The target is a bacterial surface-adhesin protein E-like domain-containing protein.

Target sequence: MKIKNVRSIICLVLFFLFANQAWAADWIFYTSSNIGKEYYDKTSIKKVDKNIVSVWIKIILNEDAKTNNFLSLRSIGKAPRHPDMLNHQLMLIEIDCVNDKVKSSHMTINDAKGVVVAPEPKSFIGKWNAIPFDSNADKLKNIVCSAGKSLKTIKK

Starting binder sequence: MSIEDKVKEAVKKAKTTKEIYEAFFKLSAELISKEKDEEKRKEIGLEVVFYAFFLMFLLGKKEE

Predicted complex (target, then binder):
Amino acid sequence: MKIKNVRSIICLVLFFLFANQAWAADWIFYTSSNIGKEYYDKTSIKKVDKNIVSVWIKIILNEDAKTNNFLSLRSIGKAPRHPDMLNHQLMLIEIDCVNDKVKSSHMTINDAKGVVVAPEPKSFIGKWNAIPFDSNADKLKNIVCSAGKSLKTIKK
Amino acid sequence: MSIEDKVKEAVKKAKTTKEIYEAFFKLSAELISKEKDEEKRKEIGLEVVFYAFFLMFLLGKKEE
Repeated sequence: MKIKNVRSIICLVLFFLFANQAWAADWIFYTSSNIGKEYYDKTSIKKVDKNIVSVWIKIILNEDAKTNNFLSLRSIGKAPRHPDMLNHQLMLIEIDCVNDKVKSSHMTINDAKGVVVAPEPKSFIGKWNAIPFDSNADKLKNIVCSAGKSLKTIKK
Repeated sequence: MSIEDKVKEAVKKAKTTKEIYEAFFKLSAELISKEKDEEKRKEIGLEVVFYAFFLMFLLGKKEE
């Protein structure tokens, strides 16, 4: 093999390793709601306790949600420059698959490039909330709790 | 009463997304007005707004 072929192989391996990390997320559409289109990251599904599964979700905000979220943030002096910068929200969702409860442990508001554009609270308000029957959150529960049955518990 | 309990109570009667956002705005303003420390006022506002975003996800209705 010529020296230039070895260098090309090394570059391809480095690109594959780097690209593999960049393509870890696998966003699967699961519902539309009054705030936007909702996706879960299939690769992020983890069993974090015997009955608790976590997953990252993305909500690509519709125009009404962009406007309402912008006005909410502006009312506390924390809005970005334009409502269009509120492209999507990312949420780390934890689901208690036995008691049908949900909470979010992390949330960011992001522009179209994935840059966080609103300050995050120091602590996230929220305890376990009952999942409403036949809700969009119930759809998410059914998907991730089914997937989680085959996973081993991951220590944080 | 926790901020979470106050937010849930304020939104119980809301029937539309707009009414939910209005309830959060009123509650945020009320809680902030009771706090004299400016740093705590800013943090309370941010916590209430982000919990509102979570509740919009949790209580979100299917489009159409």

All structures and effects on binding described here come from prediction, not from laboratory measurement.

Problem: E4, in the binder's first helix, rests against target residues I125, G126 and K127 and hydrogen-bonds to the K127 backbone. What does E4→H do?

Solution: Computed binding holds steady. Histidine touches only K127 and loses the hydrogen bond, which therefore seems dispensable. E4 stays.

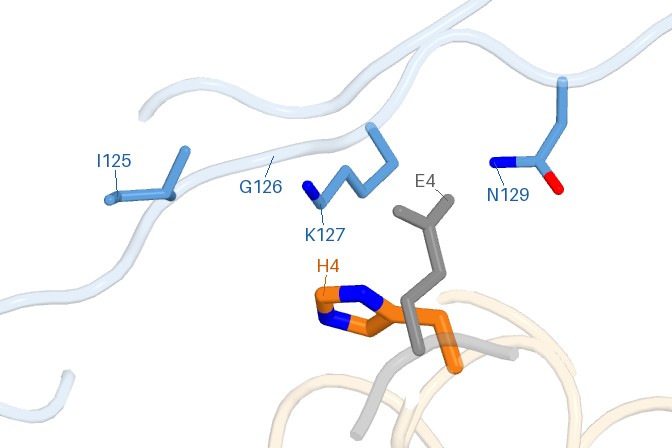
E4→H beside target I125, G126, K127 and N129, with the old side chain gray, the new one orange and target residues blue. Here and below, any dashes link polar atoms that lie close in one sampled model; only those that persist from model to model count as bonds in the text.

Problem: K61, in the binder's tail, forms backbone hydrogen bonds with target N34. How does K61→L compare?

Solution: Predicted affinity is about the same. Leucine leans on N34 and keeps the bonds, which need no particular side chain. The mutation is not kept.

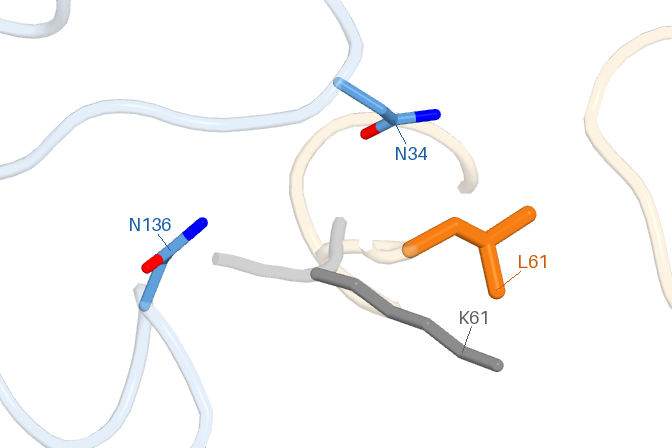
K61→L with target N34 and N136.

Problem: F53, in the binder's third helix, contacts target N69, L73, M107 and I109. What follows from F53→L?

Solution: The mutant outperforms the starting design in silico and becomes the best design so far. Leucine keeps M107 and I109 and trades N69 and L73 for Q89. A smaller, nonaromatic side chain probably fits better against these target strands. Elsewhere, binder E4 gains a hydrogen bond to target N129, and binder E43 bonds to target S123.

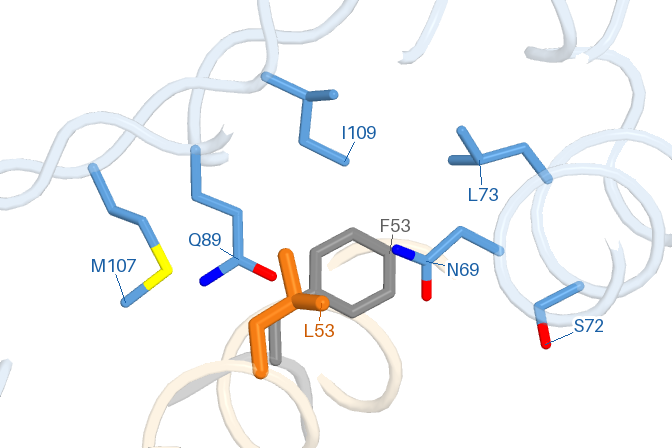
F53→L among target N69, S72, L73, Q89, M107 and I109.

Problem: Binder V49, a helical turn away, lies against S72 and L73 on a target helix. What is the effect of V49→L?

Solution: Computed binding goes up, and the mutation is carried forward. Leucine touches the same residues, while binder F50 regains contact with target I109. Leucine's longer reach may fill the space more snugly, and it generally suits a helix better than valine.

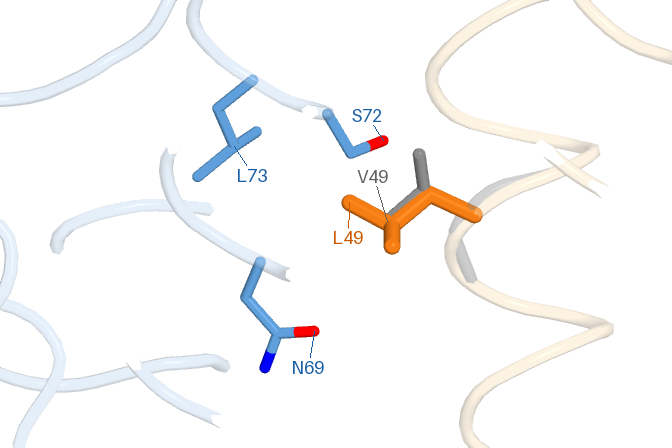
V49→L with target N69, S72 and L73.

Problem: E43, in the binder's third helix, hydrogen-bonds to the target loop at K122 and S123. What happens with E43→S?

Solution: The mutant is level with the best design so far in silico. The short serine only grazes target P121 and S123, suggesting that the lost bonds add little. E43 remains.

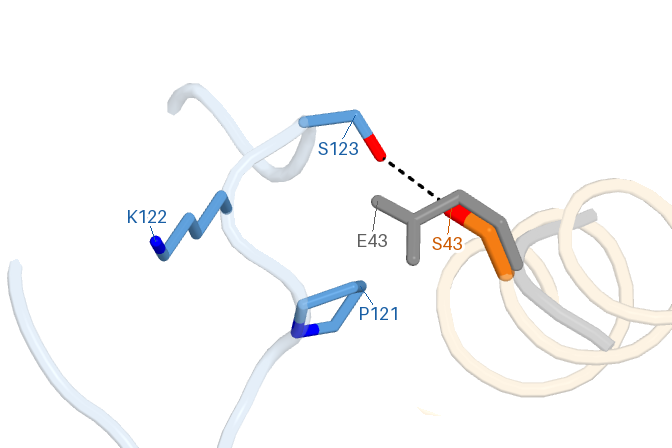
E43→S near target P121, K122 and S123.

Problem: L58, late in the binder's third helix, touches target N129 and P132. How does L58→N fare?

Solution: Predicted affinity hardly moves. Asparagine meets target V102 and hydrogen-bonds to the backbone of target A130, perhaps making up for the lost nonpolar contact. L58 is retained.

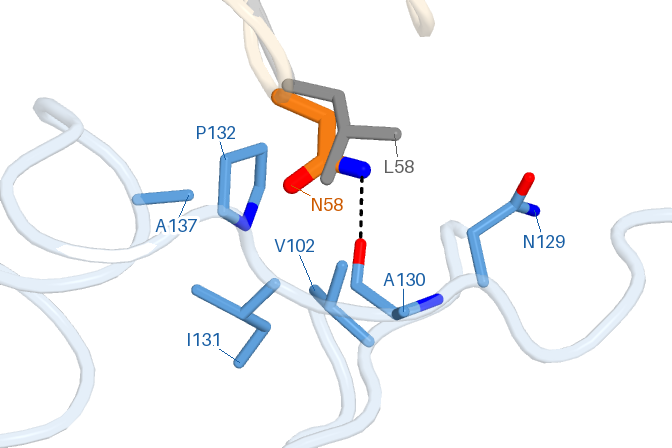
L58→N with target V102, N129, A130 and P132.

Problem: In the best design so far, binder K61 only brushes target S32, S33, D134 and N136. What does K61→H change?

Solution: The modelled interface is no better or worse. Histidine just skims target S33. As with leucine earlier, the side chain seems to matter little here, so lysine stays.

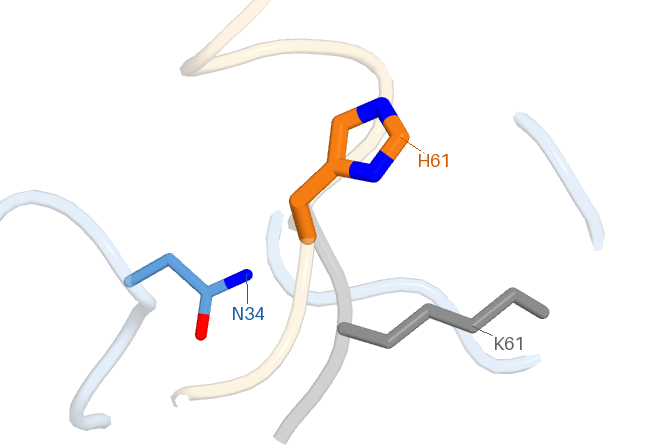
K61→H near target N34, with the old binder laid onto the new pose.

Problem: G60, where the binder's tail begins, shares a backbone hydrogen bond with target N136. What comes of G60→A?

Solution: Computed binding is essentially unchanged. The bond survives, so there appears to be room for a methyl group but no reward for it. Glycine is kept.

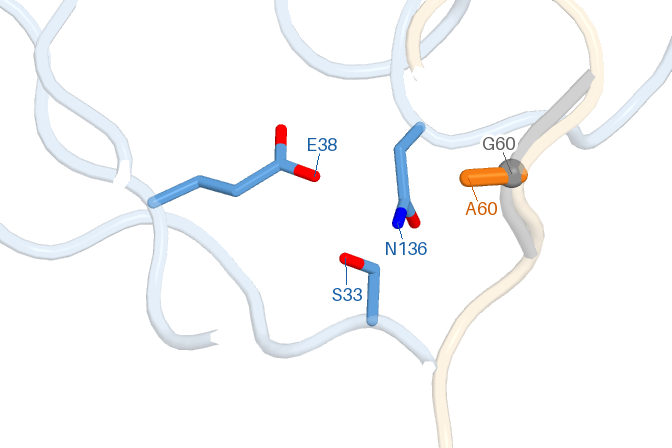
G60→A with target S33, E38 and N136.

Problem: F57, in the binder's third helix, sits in a hydrophobic patch formed by target I57, I59, M91, I93, A137 and L140. What does F57→E do?

Solution: In silico, the mutant roughly ties with the best design so far. Glutamate touches target I35, I59 and M91, bonds through its backbone to target N136, and lies near the like charge of target E38. Such a swap would usually be costly. A new salt bridge from binder D5 to target K127 may compensate, but the contacts do not clearly explain the result. F57 stays.

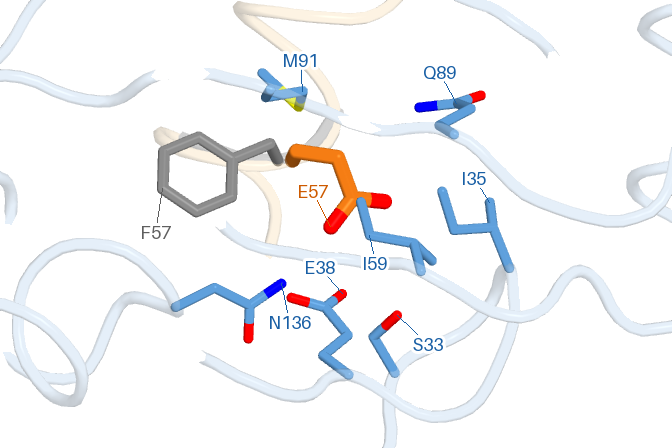
F57→E among target I35, E38, I59, M91 and N136.

Problem: K62, in the binder's tail, bonds through its backbone to target N136 and sits near the like charge of target K139. How does K62→R perform?

Solution: Predicted affinity stays about where it was. Arginine keeps the bond and is no longer close to K139, so that repulsion is probably minor. The mutation is set aside.

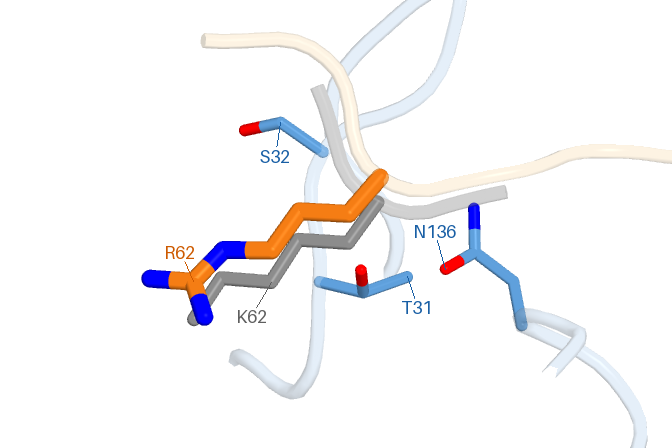
K62→R with target T31, S32 and N136.

Problem: K42, in the binder's third helix, lies against target K78. What results from K42→R?

Solution: The modelled interface is of similar quality. Arginine loses the direct contact but still places a positive charge near K78, which may be why little changes. Lysine remains.

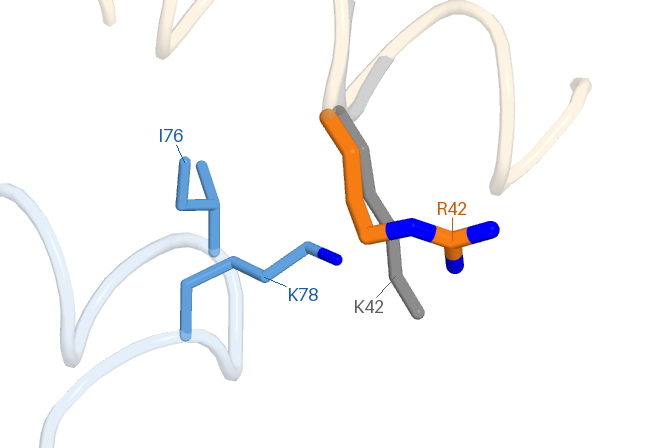
K42→R near target I76 and K78.

Problem: L59, at the end of the binder's third helix, makes only glancing contact with target P132. What about L59→V?

Solution: Computed binding shows no real shift. Valine is just as marginal to P132, so side-chain size seems unimportant at this edge. L59 is left in place.

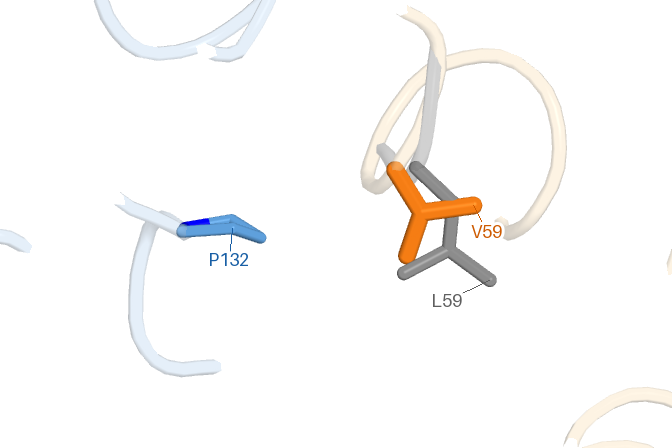
L59→V beside target P132.

Problem: K8, in the binder's first helix, hydrogen-bonds to target N129. What is the effect of K8→Y?

Solution: The mutant performs much like the best design so far in silico. Tyrosine finds no lasting contact, and binder E4 also loses its bond to N129, suggesting that these bonds carry little weight. K8 is retained.

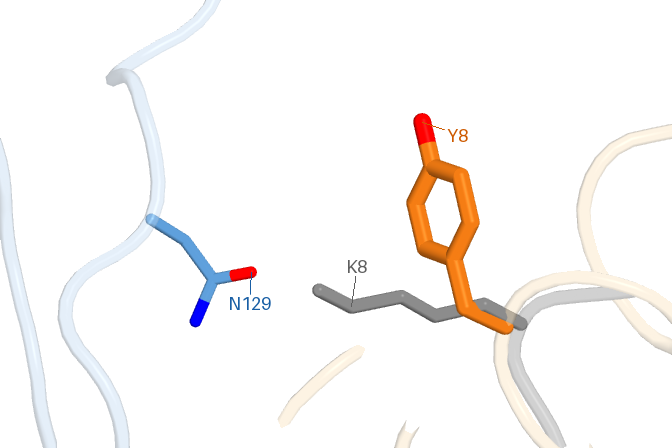
K8→Y with target N129.

Problem: Binder L53 contacts target Q89, M107 and I109. With leucine now at binder position 49, what does the reversion L53→F do?

Solution: Computed binding goes down, so L53 stays. Phenylalanine keeps those contacts and adds target N69, but binder F50 loses target I109. The ring probably crowds the site, in line with the earlier comparison at this position.

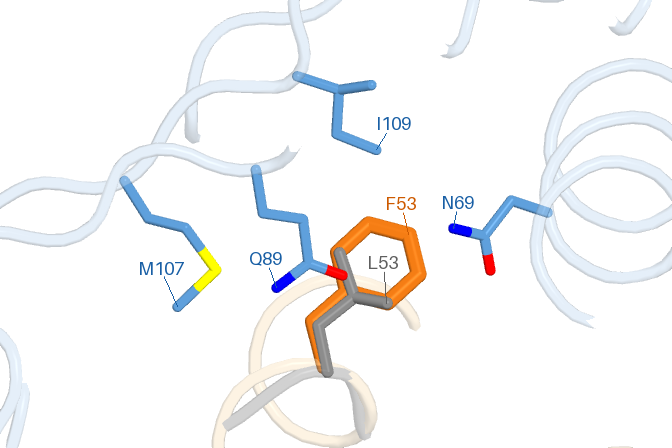
L53→F among target N69, Q89, M107 and I109.

Problem: F25, in the binder's second helix, rests on target N68, L71 and S72. How does F25→M fare?

Solution: The modelled interface improves, making this mutant the best design so far. Methionine touches only S72, which binder L49 no longer contacts. The contacts alone do not explain the gain, though a flexible side chain may suit this partly polar target helix better than a rigid ring.

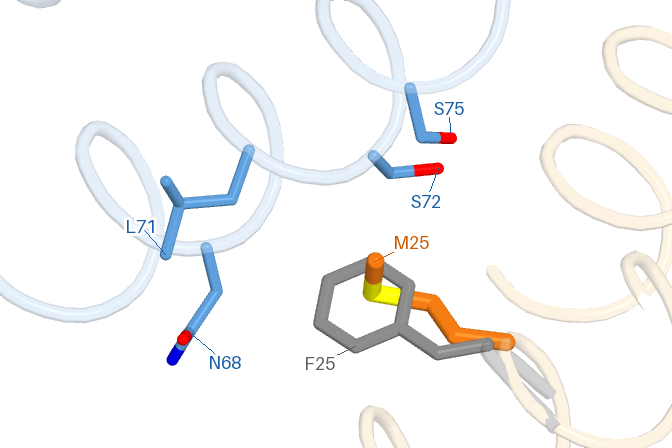
F25→M with target N68, L71, S72 and S75.

Problem: M56, in the binder's third helix, touches target I35. What happens with M56→I?

Solution: Predicted affinity is comparable. Isoleucine makes the same nonpolar contact, so either shape seems to serve. Methionine stays.

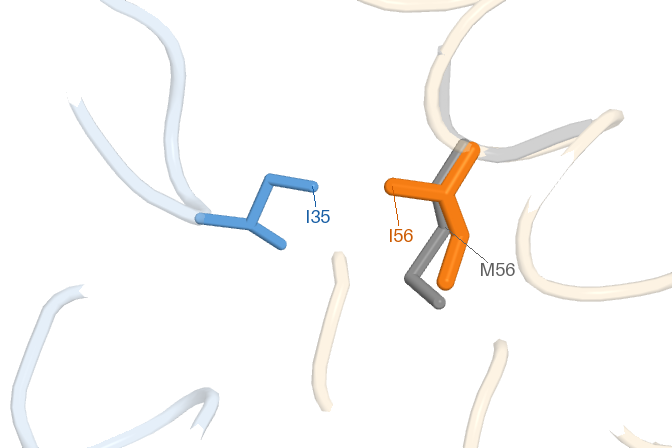
M56→I beside target I35.

Problem: E63, near the binder's C-terminus, lies along target S32 and S33 and shares a backbone hydrogen bond with S32. What does E63→P do?

Solution: Computed binding neither rises nor falls appreciably. Proline, which has no backbone NH, loses the bond but still touches both serines, and that apparently suffices. The mutation is not adopted.

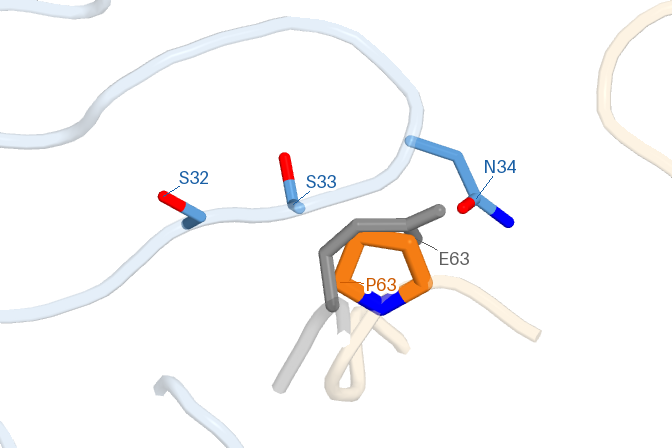
E63→P with target S32, S33 and N34.

Problem: E47, in the binder's third helix, touches and hydrogen-bonds to target S123. What follows from E47→Q?

Solution: The mutant is on a par with the best design so far in silico. Glutamine contacts target P121 instead, so neither the charge nor the bond seems essential. E47 is kept.

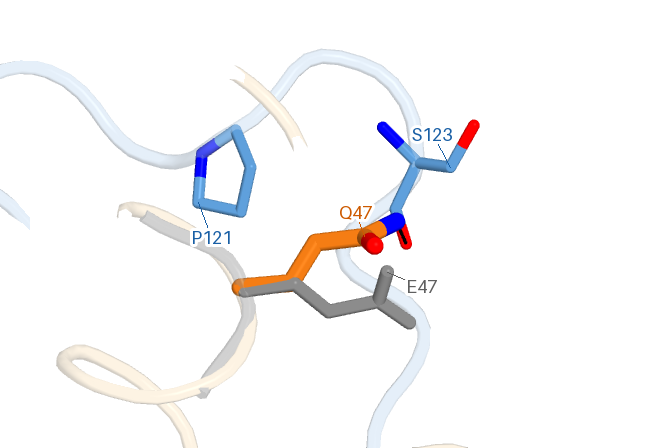
E47→Q near target P121 and S123.

The best design overall combines F53→L, V49→L and F25→M. Its predicted affinity is far higher than that of the starting design, and its interface is modelled with confidence.

Final binder sequence: MSIEDKVKEAVKKAKTTKEIYEAFMKLSAELISKEKDEEKRKEIGLEVLFYALFLMFLLGKKEE

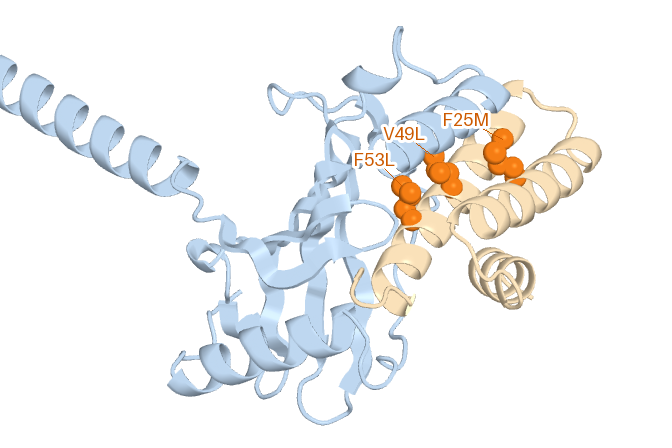
The whole final complex, with the target pale blue, the binder pale orange and the side chains that differ from the start as orange spheres.

Against this target, the predictions favor a hydrophobic face on the binder's third helix, with well-fitted aliphatic side chains at key spots. Leucine is preferred at binder position 53, against target Q89, M107 and I109, and at position 49, against target L73. Methionine is preferred at position 25, beside target S72. Phenylalanine is best avoided at 25 and 53, even though it reaches more of the target.

Binder F50 and F54 also make broad contact, around target M107, I109 and F124 and target V102 to S104 respectively, but neither is tested by mutation. Binder F57 covers a hydrophobic patch, yet its replacement by glutamate carries no clear predicted cost. The polar contacts at binder positions 4, 8, 43 and 47 and the tail residues tolerate the substitutions tried, so the predictions favor refining the nonpolar fit over adjusting these edges.